Client: The target is a bacterial UPF0033 domain-containing protein, possibly just one domain of it, and the binder is a 93-residue minibinder.

Target sequence: MAILDTRGKVCPFPLVDAKNFIQTLQSGEELEILFDCTQATETIPQWAAEEGHEVINFEVLGDAEWTIKLIKK

Starting binder: SHLERLKDMLRRFIENMSEYLGIPESIMEDRARRFLDKDPEPEFLLEVLDELIEDVKNNVNGLIPEEKREIAIDLIRMFKNTIRAEIRRIRNQ

A model of the two together, with the target as the first chain:
Amino acid sequence: MAILDTRGKVCPFPLVDAKNFIQTLQSGEELEILFDCTQATETIPQWAAEEGHEVINFEVLGDAEWTIKLIKK
Amino acid sequence: SHLERLKDMLRRFIENMSEYLGIPESIMEDRARRFLDKDPEPEFLLEVLDELIEDVKNNVNGLIPEEKREIAIDLIRMFKNTIRAEIRRIRNQ
């Protein structure tokens, strides 16, 4: 499982980082993304759905912090 | 304050964009100071971002390689959408 921590970056950079990082992974690998920009709560799941990545978990970690776990298609 | 939040978002955007594109932060500084060094209405940030887009299109400063200009414009536009959403939240309070 890979972990990409994008906290501290403003939108759109968490999504940009996720798109770039997932290209380094193999099909079926898990990716956990940590982020603290609100728009990414919509844009990251939308991108994952568009690309066919499976969202297996999406949690609030604290005040304005989230984590999402994907399985790369 | 909401204005300080917007200023913080702009500072982080400049840093993140500079790191992502491998360009100096200084190329955006003059435009950014029009928002950062003043106490303007939040909506003025949208104007500053529009000016940054035009600077990239017109190759102001000459420091953004041609192959990165379209990506830079896209990033600024996406950030502008984020700022527009933040201003709506401010105005609805």
């Amino acid at each position: 499982m890979a972990i990409l921590d994008t906290r501290g970056k403003v939108c759109p950079f968490p999504l940009v980082d996720a798109k770039n990082f997932i290209q380094t992974l193999q099909s079926g690998e898990e990716l956990e993304i940590l982020f603290d920009c609100t728009q990414a709560t919509e844009t990251i799941p939308q991108w994952a759905a568009e690309e066919g990545h499976e969202v297996i978990n999406f949690e609030v970690l604290g005040d304005a912090e989230w984590t999402i776990k994907l399985i790369k298609k | 304050s909401h204005l300080e939040r917007l200023k913080d978002m702009l500072r982080r955007f400049i840093e993140n964009m500079s790191e992502y594109l491998g360009i100096p932060e200084s190329i955006m500084e003059d435009r950014a100071r029009r928002f950062l060094d003043k106490d303007p209405e939040p909506e003025f940030l949208l104007e500053v971002l529009d000016e940054l887009i035009e600077d990239v299109k017109n190759n102001v400063n000459g420091l953004i390689p041609e192959e990165k200009r379209e990506i830079a414009i896209d990033l600024i536009r996406m950030f502008k959408n984020t700022i527009r959403a933040e201003i709506r939240r401010i105005r609805n309070q």

Where do they meet?

Consultant: Binder helices 1 and 4 sit against a target loop running from Gly8 to Pro12 and nearby helical residues, including Phe13 and Gln39. All structures and outcomes here are computed rather than measured, each effect coming from a comparison of predicted interfaces. Every round sets a change against the parent, the best design so far.

Client: What does F13W do in binder helix 1?

Consultant: It ranks worse than the parent. The binder's Phe13 rests against the target's Val10 and Phe13, whereas tryptophan yields no reliable predicted arrangement. The larger ring may not fit that space.

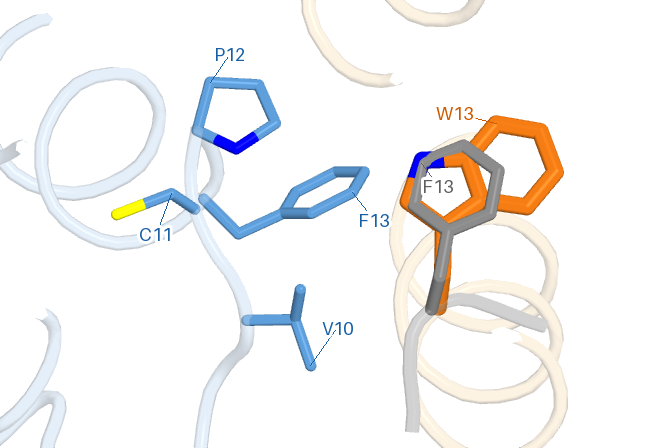
F13W beside target Val10, Cys11, Pro12 and Phe13, with the old side chain gray, the new one orange and target residues blue. Each close-up shows one of several predicted models, with close polar atoms joined by dashes; the text counts only contacts that most of the models share.

Client: And M78L, in helix 4?

Consultant: It scores about level with the parent, so Met78 stays. Both methionine and leucine lie against the target's Pro12, suggesting that either can cover its nonpolar ring.

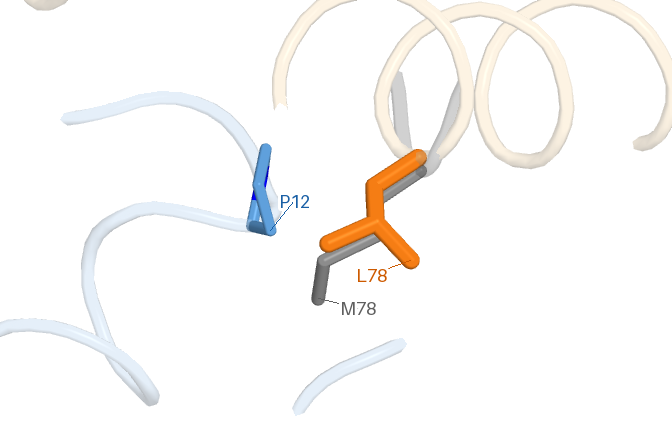
M78L beside target Pro12.

Client: What about F79L next door?

Consultant: The calculation strongly disfavors it. The binder's Phe79 contacts target Val10, and with leucine the complex cannot be placed with confidence. Leucine is also hydrophobic, so the ring's size or shape probably matters.

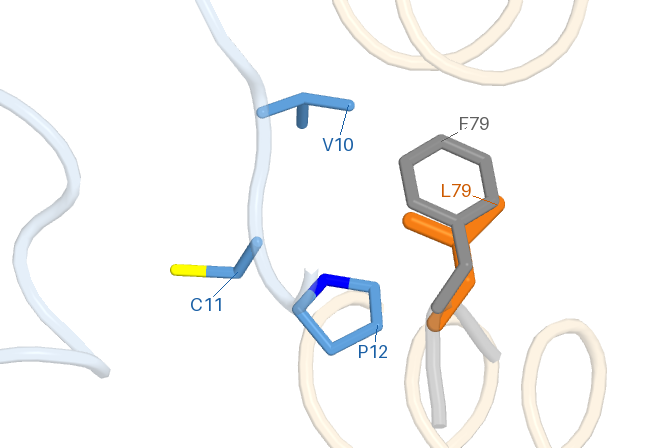
F79L with target Val10, Cys11 and Pro12.

Client: How does T82S fare, a turn further along?

Consultant: It ranks better and becomes the parent. The binder's Thr82 touches target Cys11 and Gln39, while serine here keeps only Gln39. Dropping a methyl group while retaining the hydroxyl may ease crowding, though the contacts alone do not explain the gain.

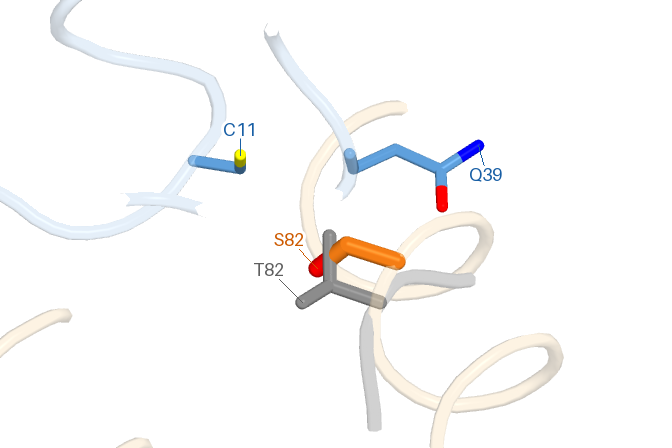
T82S with target Cys11 and Gln39.

Client: What happens with F79D?

Consultant: It scores far below the parent. The binder's Phe79 now only grazes target Val10, Cys11 and Pro12, yet aspartate leaves the binding geometry uncertain. Considering leucine too, the ring may support the binder's own packing beneath the interface, where a charge would be costly.

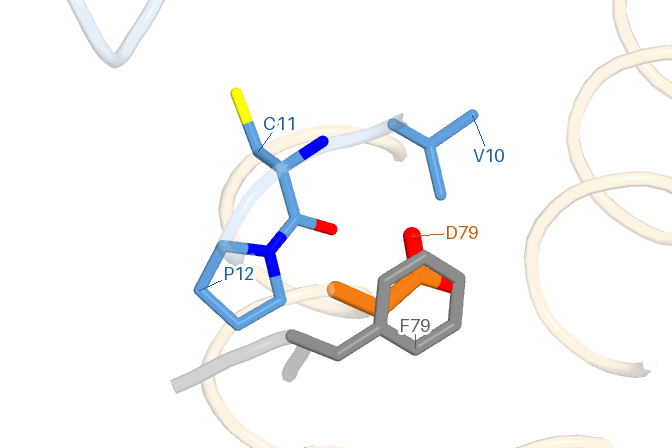
F79D near target Val10, Cys11 and Pro12.

Client: Back in helix 1, what about N16E?

Consultant: The ranking is essentially unchanged, and the parent stays. Like the binder's Asn16, glutamate hydrogen-bonds to the backbone of target Val10 and leans on target Lys9 and Phe13. Its negative charge brings no evident benefit, even beside a lysine.

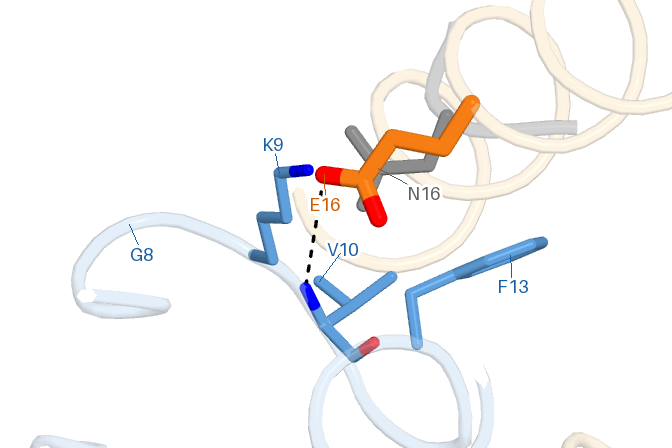
N16E with target Gly8, Lys9, Val10 and Phe13.

Client: And N16Y at the same position?

Consultant: That is inferior by the score. Tyrosine touches target Lys9, Val10 and Phe13, but trades the backbone hydrogen bond at Val10 for one at Gly8. Elsewhere, binder Phe13 loses target Val10, binder Met9 picks it up, and the backbone of binder Ser82 bonds to target Gln39. These additions apparently do not offset the losses.

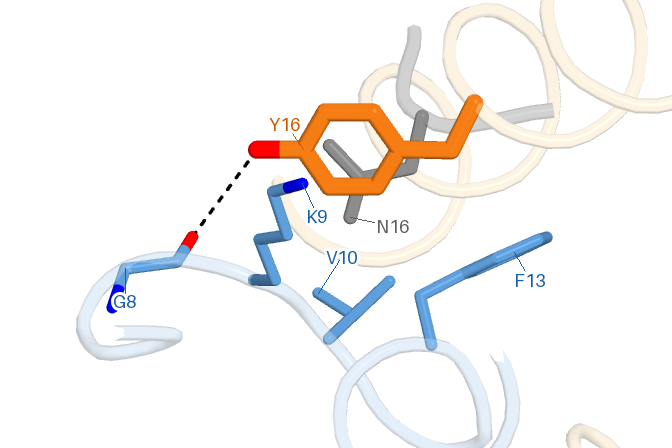
N16Y with target Gly8, Lys9, Val10 and Phe13.

Client: How about N16Q?

Consultant: The calculation favors it, and it is carried forward. Glutamine hydrogen-bonds to the target backbone at Gly8 as well as Val10, still resting on target Lys9 and Phe13. Binder Arg89 also gains contact with target Thr38. One methylene longer than asparagine, glutamine plausibly reaches further along the loop, and unlike charged glutamate, its side chain can donate hydrogen bonds as well as accept them.

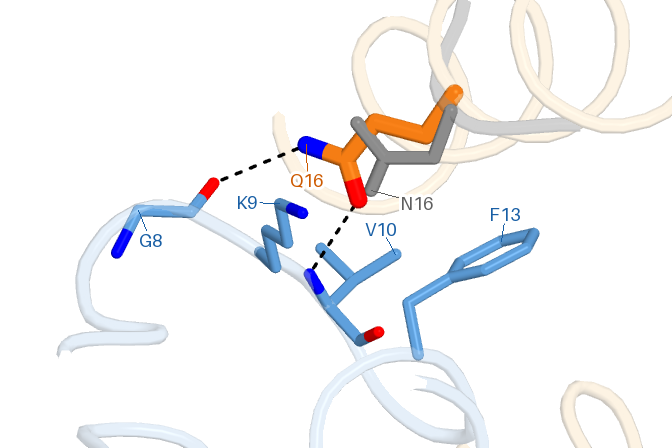
N16Q with target Gly8, Lys9, Val10 and Phe13.

Client: What does R12L do, a turn earlier?

Consultant: It ranks about the same and is not kept. Arginine and leucine both contact target Val10, which suggests that the binder's Arg12 contributes through its hydrocarbon stem more than its charge.

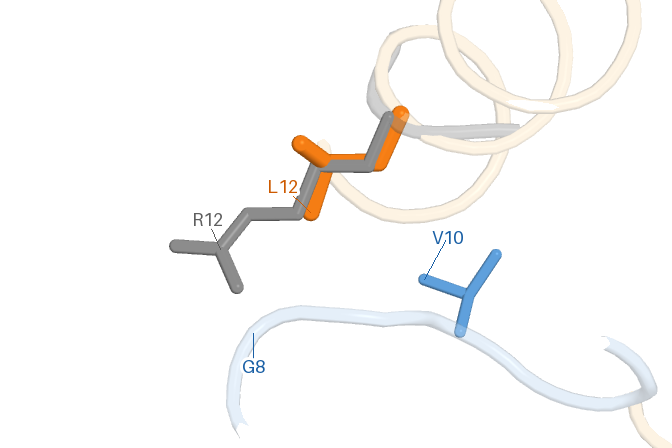
R12L near target Gly8 and Val10.

Client: And H2N, at the start of helix 1?

Consultant: The score hardly moves, so His2 remains. Neither side chain makes lasting contact with the target, which fits the neutral result.

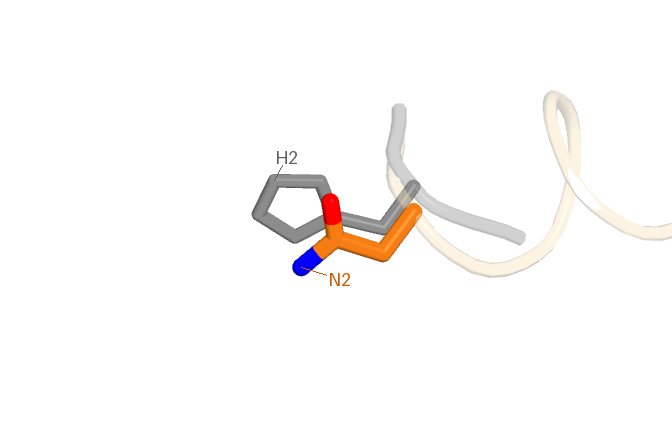
H2N, with no target residue close enough to be drawn.

Client: What comes of the round with Q16A?

Consultant: It ranks far worse. Alanine still touches target Phe13, but gives up glutamine's contact with target Lys9 and its hydrogen bonds to Gly8 and Val10. Binder Met17 now meets target Phe13, seemingly a poor substitute for that polar hold on the loop.

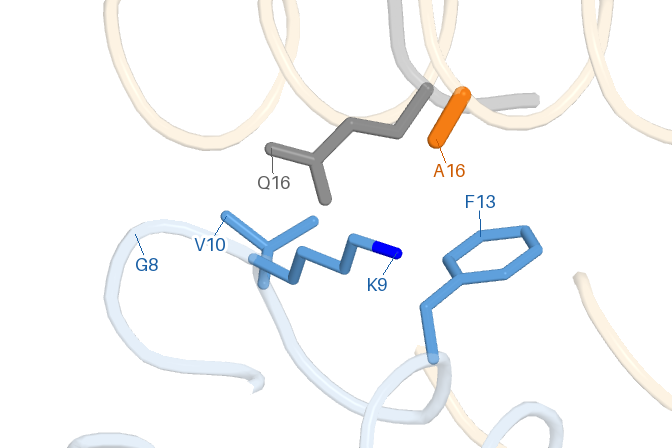
Q16A with target Gly8, Lys9, Val10 and Phe13.

Client: How does M78V compare in helix 4?

Consultant: It is far inferior by the score. Valine touches target Pro12 just as methionine does, so the contacts do not explain the drop. Valine is shorter than methionine or the tolerated leucine and branches next to the backbone, which may suit the helix or the packing less well.

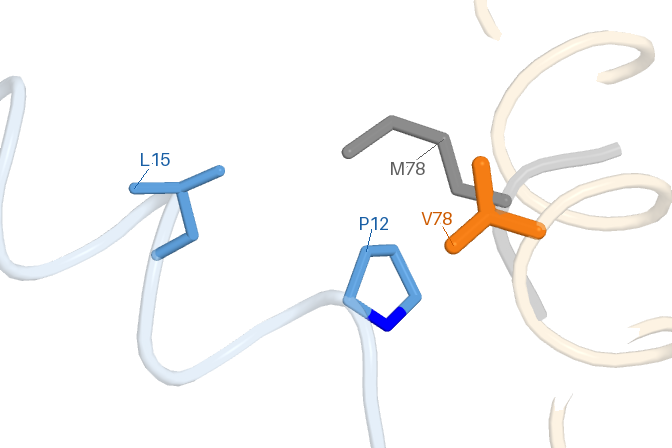
M78V near target Pro12 and Leu15.

Client: And S82D?

Consultant: It is heavily disfavored by the calculation. Aspartate adds target Cys11 to serine's contact with Gln39, but probably pays for pushing a charged group into a tight, partly buried spot. Touching more of the target need not improve a design.

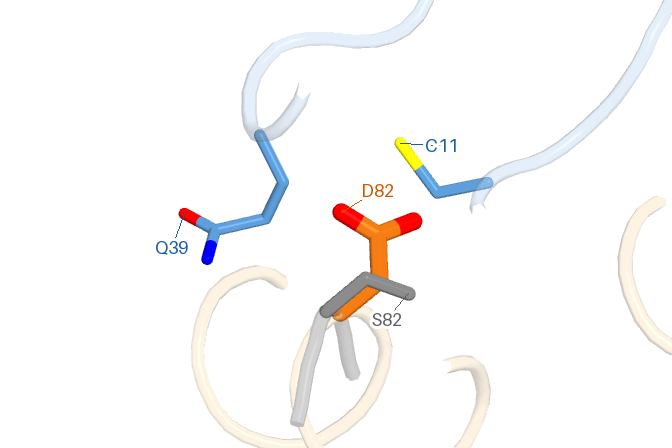
S82D with target Cys11 and Gln39.

Client: What about F13L in helix 1?

Consultant: It scores below the parent. Leucine only brushes target Val10 and Phe13, where the binder's phenylalanine sits snugly, although binder Met9 gains contact with the former and Met17 with the latter. With tryptophan also ranking worse, this space seems sized for phenylalanine.

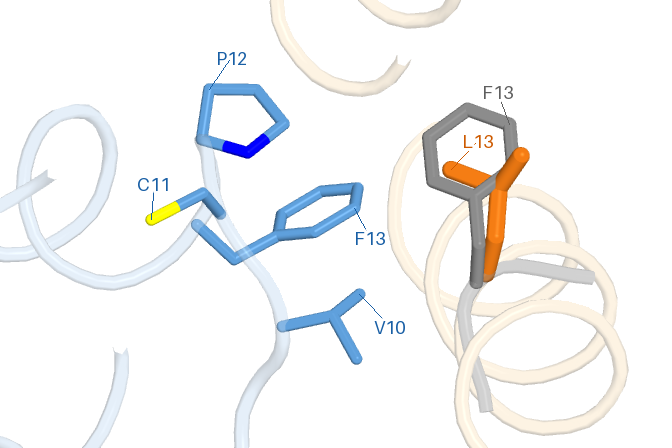
F13L with target Val10, Cys11, Pro12 and Phe13.

Client: What is the effect of Q16F?

Consultant: It is expected to reduce affinity sharply. No dependable bound structure emerges, so there are no new contacts to inspect. Phenylalanine's side chain cannot form glutamine's hydrogen bonds to target Gly8 and Val10, a likely cause that it shares with alanine.

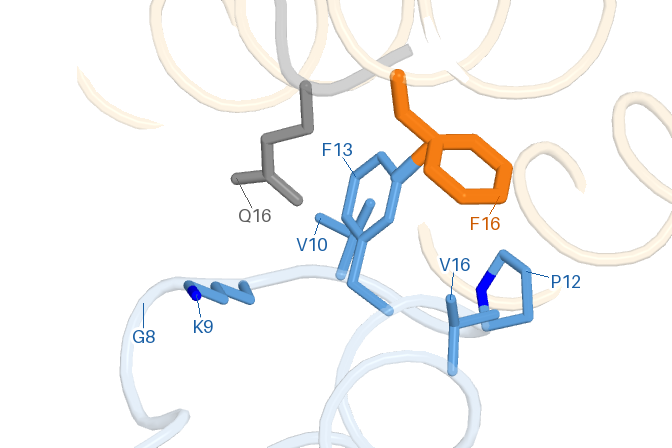
Q16F with target Gly8, Lys9, Val10, Pro12, Phe13 and Val16.

Client: And L75W in helix 4?

Consultant: It is superior by the score and becomes the parent. The binder's Leu75 contacts only target Phe13, while tryptophan spreads across Pro12, Phe13 and Val16. Its broad ring presumably covers this hydrophobic patch more fully. Binder Met17 also meets target Phe13, and binder Tyr20 gains hydrogen bonds to target Lys9 and Asp17, so some of the benefit may be indirect.

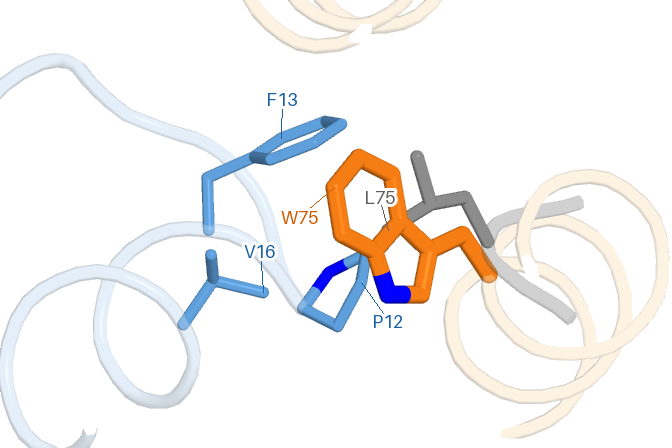
L75W with target Pro12, Phe13 and Val16.

Client: Which design is best overall?

Consultant: The one carrying T82S, N16Q and L75W. It ranks far better than the starting binder, and its interface is predicted with confidence.

Final binder: SHLERLKDMLRRFIEQMSEYLGIPESIMEDRARRFLDKDPEPEFLLEVLDELIEDVKNNVNGLIPEEKREIAIDWIRMFKNSIRAEIRRIRNQ

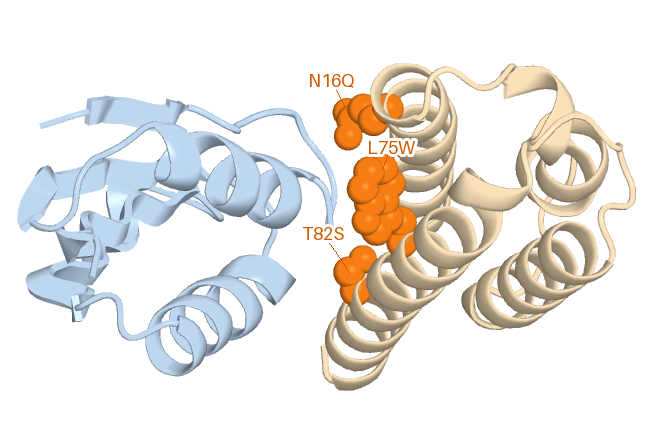
The whole final complex, with the target pale blue, the binder pale orange and the side chains that differ from the start as orange spheres.

Client: So what does this target want from a binder?

Consultant: The predictions favor hydrophobic cover over the target's Val10, Pro12, Phe13 and Val16, together with hydrogen bonds to its loop backbone. In binder helix 1, that means glutamine at position 16 to reach target Gly8 and Val10, and phenylalanine at position 13. Position 12 accepts arginine or leucine. In helix 4, they favor tryptophan at 75, methionine or leucine at 78, phenylalanine at 79 and a small, neutral serine at 82. The binder's Met17, Tyr20 and Arg89 also join the modelled interface, though no round tests their importance.

The calculations argue against alanine or the aromatic tyrosine and phenylalanine at binder position 16, tryptophan or leucine at 13, valine at 78, losing the ring at 79, and aspartate at either 79 or 82.